The surface we covered on this target, a HAD family hydrolase from Bacteroidales, was a patch of loops and neighbouring helices where lysines and an arginine lay among tyrosines and a glutamine. Our binder was a helical miniprotein of 64 residues. Nothing was tested at the bench: every structure and every effect on binding came from computation.

Here is the target: MGTEGKKIILFDMDMTLIDSSIAKQYGKNYKEVQKHISEFSLYEGIKEVVQQLSEQYIIYIVSGNVGSTIKKVIQYFQLNIPLENVYGYRQGYPMENLARKKKVMQVAIDSILQTHNISKSDIIYIGDEVDDYRACQEYGVNFVGCQWGNDELKQISEIRTINHPKEIFDIINSVVFIQ

And here is the starting binder: KRLEDMTYDELLDEYDDAVLRIRDGGEPVEDSDRELFEVALARSIAAQRPDLAEGIRRIIAAAR

Backbone model:
């Protein structure tokens, strides 16, 4: 087994895998959001790259969204990600965005490290928000920033970023991340 | 699906949904909800999730 085969890929969902911008009109009404999943769309290239990655790597979704919403999105778009590989918001987690993302990240990383014989340096998070990056910094997980869903990361020059979903496969396979 | 046949993750999804339905939706607490809460508490303790167990205890107390 080579070092390339040890990587574990964590995806944010909203504005990384799916364009869910229309959900903003429902606020925190998670039941209402779930009725409207058919109005979301996959970003171009996402289904193909998730399929490609799943052939070589274990993929998780780690998101501040409600776990049942995430699972419904996977099922609706037929993404090749196991439903048991979902970590989302749980009742009782902090509601503030950064604190919520840190808590979800902590739970996901603890479980992944218990389940797999890997180190944090073998974990790569792909997300679109500064708060995703800050959570990754706290837990020692590699971060790749996505710019197709919003512009937040343009202000932080030290972040490795990509502009199109089709770049995901190459950046994961061709880049050695610093421990 | 029976509670005993659910994975812990599936159980927590049902728990989250029940809490949203009751607290946010204003629906009455049913005996099946109370059973779900007690199972979710027991399994959270077994999974060494005191953070979730603490919150579930508060929900159980409020549901009495």

At the outset, the binder's first helix made most of the contacts. Its D9 and D13 formed salt bridges with the target's K71 and R90, D16 with R90, and D17 with K31. Binder residues L12, V19 and L20 rested against the target's R90, Q91 and Y30, respectively. Farther along the binder, R49 in a loop and D51 and L52 in the third helix met a region around the target's Y93 and K103. A script chose the edits, and each step was made on, and compared with, the best design so far.

We began with D16E+V19Q, which was predicted to make the binder far inferior to the starting design. Binder D16 had bridged to the target's R90 and hydrogen-bonded to the backbone of Q91, while V19 leaned on Q91. With a longer acid and a polar replacement for valine, the complex could no longer be modelled reliably. That spot may demand a close fit, but we could not assign the damage to either edit.

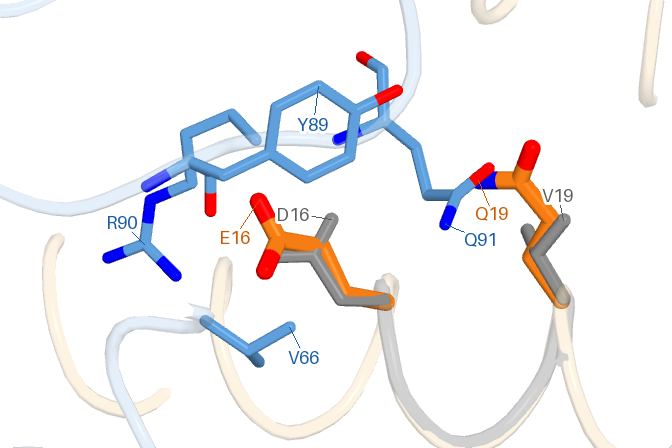
D16E+V19Q laid onto the earlier design's pose near the target's R90 and Q91, with old side chains gray, new ones orange and target residues blue. Throughout, dashed lines are the polar contacts of just the one model drawn; some don't hold up in repeat predictions, and the text doesn't count them.

For D9N, the calculation suggested poorer binding. The aspartate had paired with the target's K71 and R90 and made a backbone hydrogen bond with R90, whereas asparagine only grazed them. The side chains are nearly the same size, so the missing negative charge was the likely cause. A new hydrogen bond from binder R23 to target Q91 did not compensate.

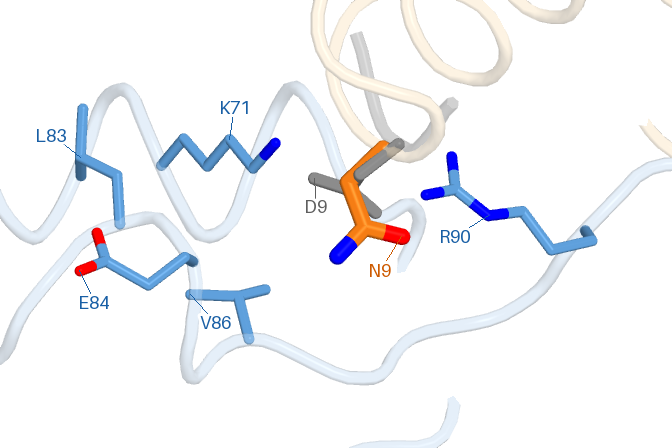
D9N beside the target's K71 and R90.

Next came R21N, and the prediction was unfavorable. The arginine had no steady partner, while the asparagine lay against the target's K31. Elsewhere, binder L20 reached target V66 and R23 bonded to Q91, but R49 left V107. Those contacts gave no clear reason for the decline.

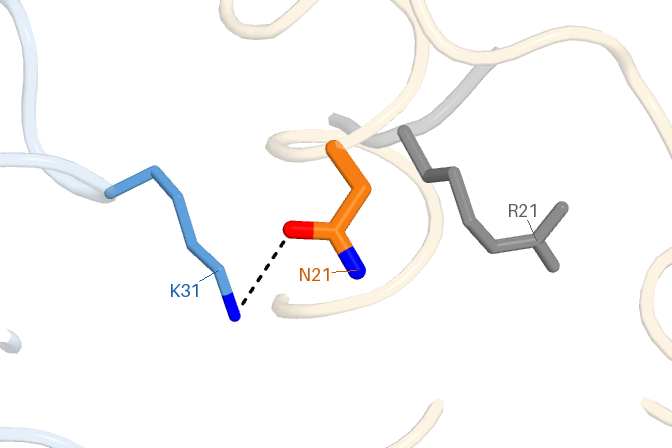
R21N with the target's K31.

With D17G+D51N, the modelled binder appeared to hold the target less tightly. Its salt bridges to the target's K31 and K103 disappeared, and it adopted a different pose, with G17 brushing Y30 and V66 and N51 finding no lasting partner. Glycine also tends to destabilize a helix. Either lost charge, or the added flexibility, could have been responsible.

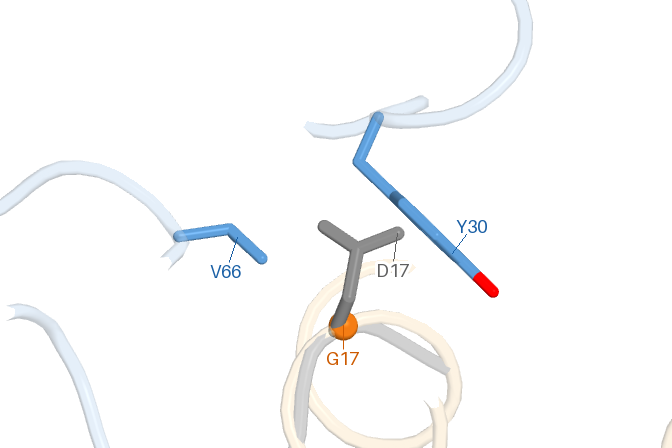
D17G near the target's Y30 and V66, with the old binder laid onto the new pose.

As for D9S+Y15I, we again had a prediction of looser binding. Serine kept none of the aspartate's hold on the target's K71 and R90, although I15 sat more fully against Q91 than the tyrosine had. The pose shifted, bringing binder L20 to target V66 and Y89 while R49 lost its hydrogen bond to Y93. This fitted a need for charge at position 9, though the step did not separate the edits.

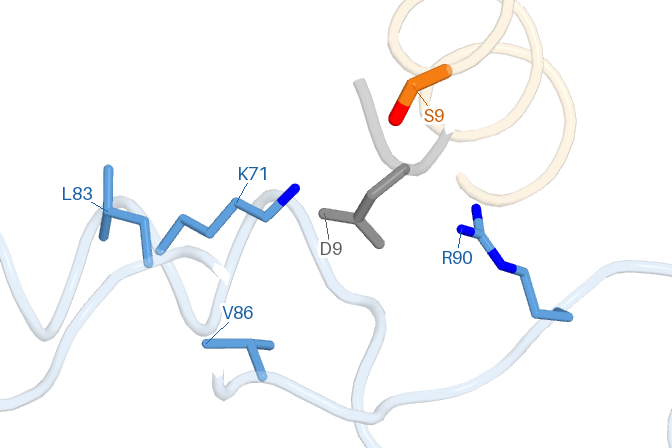
D9S with the target's K71 and R90.

Against the best design so far, still the original, D9E was predicted to leave a poorer binder. Glutamate preserved the salt bridges to the target's K71 and R90, but the backbone hydrogen bond with R90 was gone, and binder R49 slipped off V107. Charge alone was evidently insufficient. The shorter aspartate may place that charge better, with less flexibility to give up on binding.

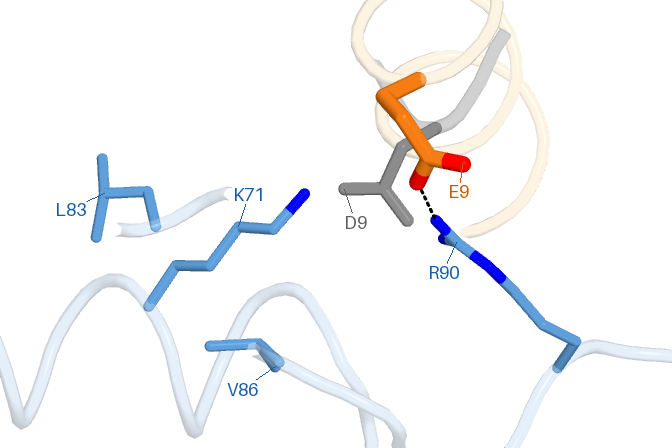
D9E next to the target's K71 and R90.

In terms of predicted binding, V39A made the binder superior to the original. Neither valine nor alanine at this second-helix position had steady contact with the target. Yet binder Y15 gained a hydrogen bond to the backbone of target Q91, R23 bonded to Q91, L20 reached V66, and R49 no longer sat close to the like-charged K103. Perhaps the smaller side chain let the helices settle differently. We carried V39A forward.

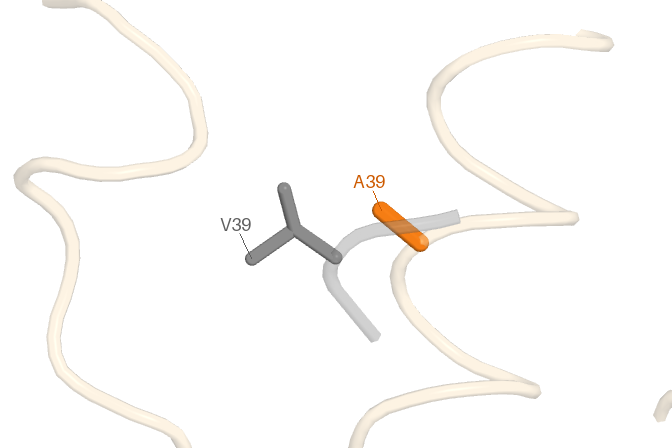
V39A, with no target residue close enough to be drawn.

D9N then came up on this new background, and the calculation suggested far poorer binding. The aspartate had still been bridging the target's K71 and R90, and without it no trustworthy placement of the binder emerged. Neutralizing this position had now hurt in both settings.

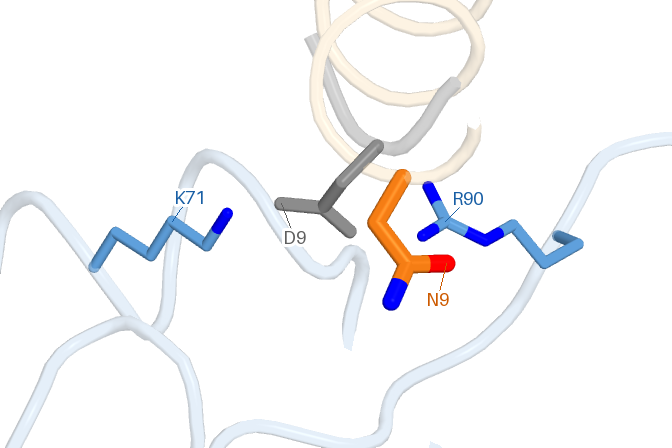
D9N alongside the target's K71 and R90.

For S44T, the computed verdict was strongly unfavorable. This serine in the binder's second helix had no regular contact with the target, yet the threonine variant could not be positioned with confidence. Interface contacts did not explain that. Threonine's branched side chain may have crowded the binder's own fold.

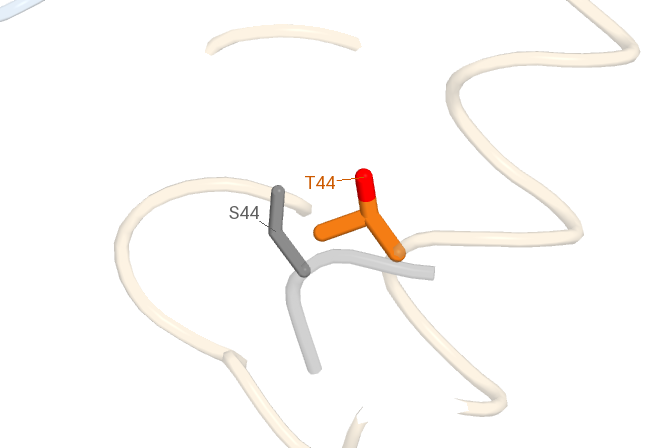
S44T, shown without target residues because none lies near enough.

With R21L, the binder appeared in the prediction to bind much less tightly. In the best design so far, R21 lay against the target's K31; with leucine, the binding arrangement became uncertain. A large hydrophobic group may suit this spot beside a lysine poorly, but we had no dependable structure to check that against.

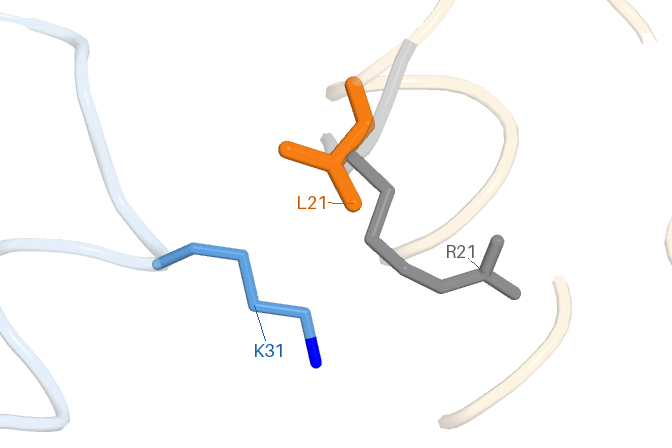
R21L and the target's K31.

Turning to R23Q, the expectation was looser binding. Arginine had hydrogen-bonded to the target's Q91, and the shorter glutamine made no sustained contact. Nearby, binder Y15 lost its bond to the Q91 backbone, L20 left V66, and D24 left N29. Arginine's reach may have helped seat this whole stretch of helix.

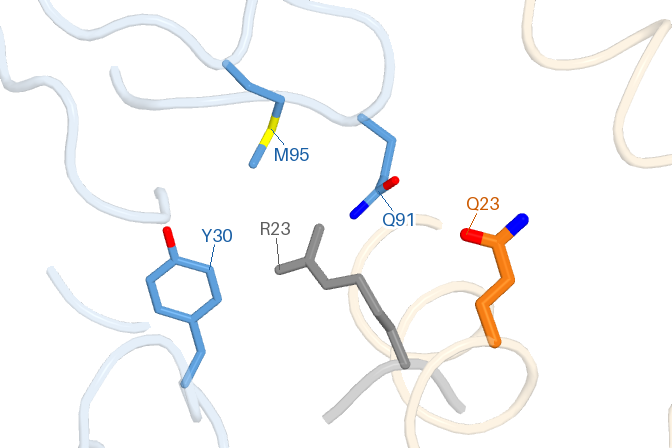
R23Q near the target's Y30, Q91 and M95.

Compared with the best design so far, L52F was predicted to give a much poorer binder. Leucine had rested on the target's Y93, and phenylalanine touched R90 as well. But binder Y15 lost its bond to the Q91 backbone, and D24 lost both N29 and the backbone of Y30. The bulkier ring probably disturbed the seating of the first helix, so extra local contact came at a cost elsewhere.

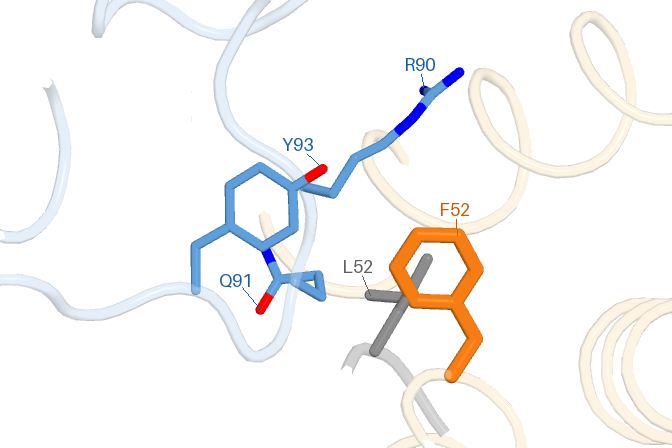
L52F among the target's R90, Q91 and Y93.

L20I+R23K made the binder inferior, as far as predicted binding went. Isoleucine kept leucine's contact with the target's Y30 but missed V66, and lysine merely skimmed Q91, where arginine had made a hydrogen bond. Binder D24 again let go of N29 and Y30. Both edits preserved general chemistry, so side-chain shape seemed to matter, though their effects could not be told apart.

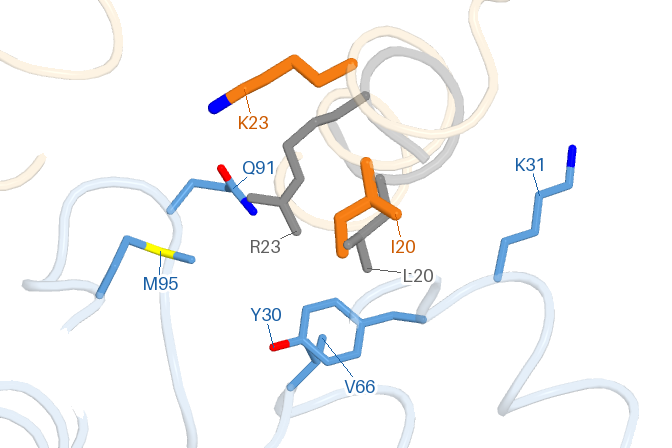
L20I+R23K with the target's Y30, V66 and Q91.

Modelling V19I+D24E suggested weaker binding. Isoleucine lay against the target's Q91 just as valine had, but glutamate gave up the aspartate's contact with N29 and its bond to the Y30 backbone. Binder D16 and D17 picked up hydrogen bonds with Y30, while D16 lost packing against R90, D17 lost its bond to S68, and Y15 its bond to Q91. Either larger side chain might have driven this rearrangement.

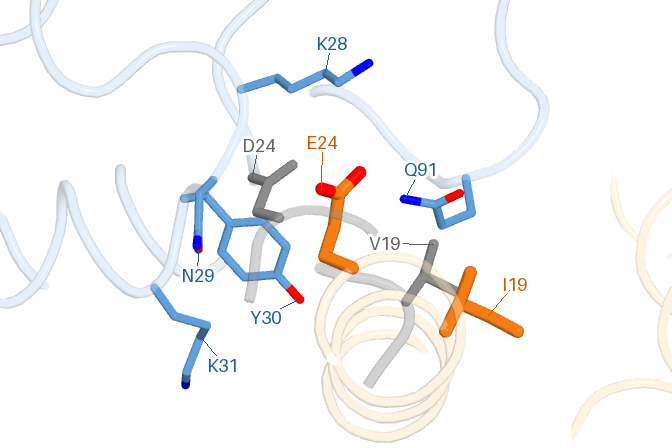
V19I+D24E near the target's N29, Y30 and Q91.

Then came R49D, and the prediction was favorable. Arginine had hydrogen-bonded to the target's Y93 and rested on V107. Aspartate traded those contacts for a salt bridge with K103, so reversing the charge plausibly suited this lysine-bearing region. Binder L20 also gained contact with Q91, while D24 lost its bond to the Y30 backbone. R49D joined V39A in the best design so far.

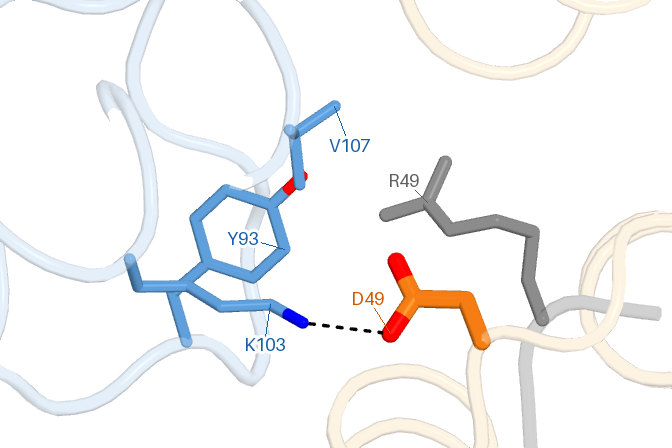
R49D with the target's Y93, K103 and V107.

With R21N+D51E, the computed complex appeared to bind more tightly. N21 hydrogen-bonded to the target's K31, which arginine had by then only been brushing. E51 retained the salt bridge to K103, and its longer chain also lay against K103 and P94. Binder R23 moved from Q91 to the backbone of K28, and D24 bonded to the backbone of Y30 and K31. R21N alone had hurt earlier, which made D51E a tempting explanation, but the background had changed, so neither edit could claim the gain. We kept both.

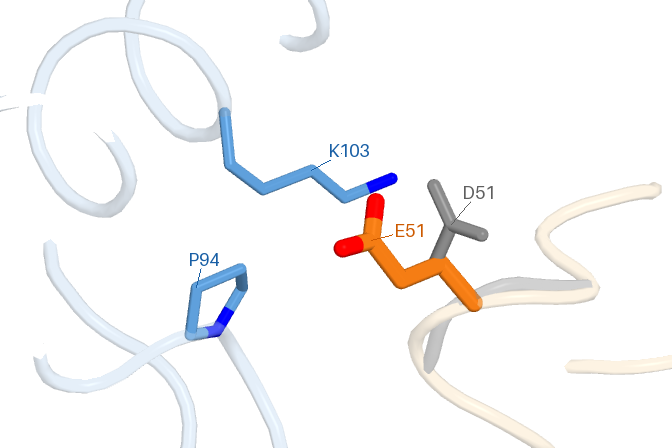
D51E beside the target's P94 and K103.

As for N21A, predicted binding was about the same as for the best design so far. Alanine lost the hydrogen bond to the target's K31, binder D24 lost its bond to that residue's backbone, and R23 returned from K28 to Q91. The asparagine's hydrogen bond therefore seemed dispensable, and a small side chain adequate here. With no gain, N21 stayed.

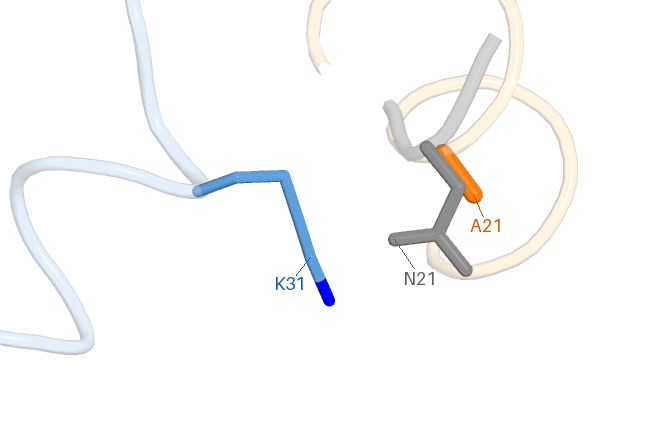
N21A next to the target's K31.

The best design overall thus carried R21N+V39A+R49D+D51E. It was predicted to bind far better than the start, and its interface was modelled with confidence.

Here is its sequence: KRLEDMTYDELLDEYDDAVLNIRDGGEPVEDSDRELFEAALARSIAAQDPELAEGIRRIIAAAR

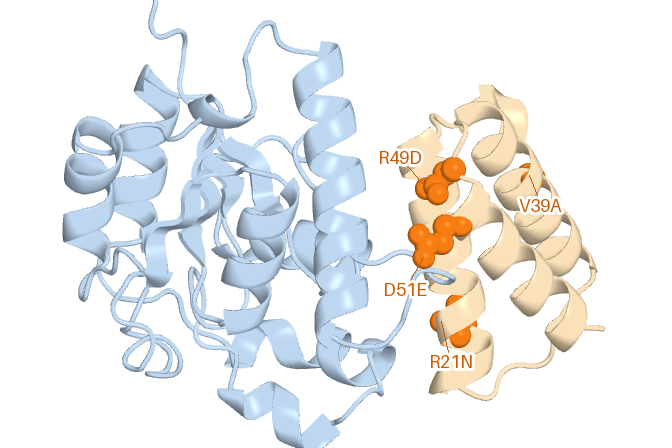
The whole final complex, with the target pale blue, the binder pale orange and the side chains that differ from the start as orange spheres.

So what did this target want from a binder? Above all, the predictions favored acids facing its positive charges. Binder D9 and D13 met the target's K71 and R90, D16 met R90 and the Q91 backbone, and D49 and E51 met K103. At position 9, aspartate was preferred even to glutamate.

Around those charges, the predictions favored a close fit: binder L12 against target R90, Y15 and V19 against Q91, L20 against Y30 and V66, and leucine at 52 against Y93. Toward the end of the first helix, they favored arginine at 23 and retained the short D24 beside the target's N29 to K31, although several of these residues were changed only in pairs or not at all. Position 21 finally accepted asparagine or alanine. Away from the interface, alanine at 39 and serine at 44 were preferred to their branched alternatives.

The things to avoid, by these predictions, were neutralizing D9, putting leucine at 21 or phenylalanine at 52, and assuming that a similar or larger side chain would fit simply because its chemistry matched.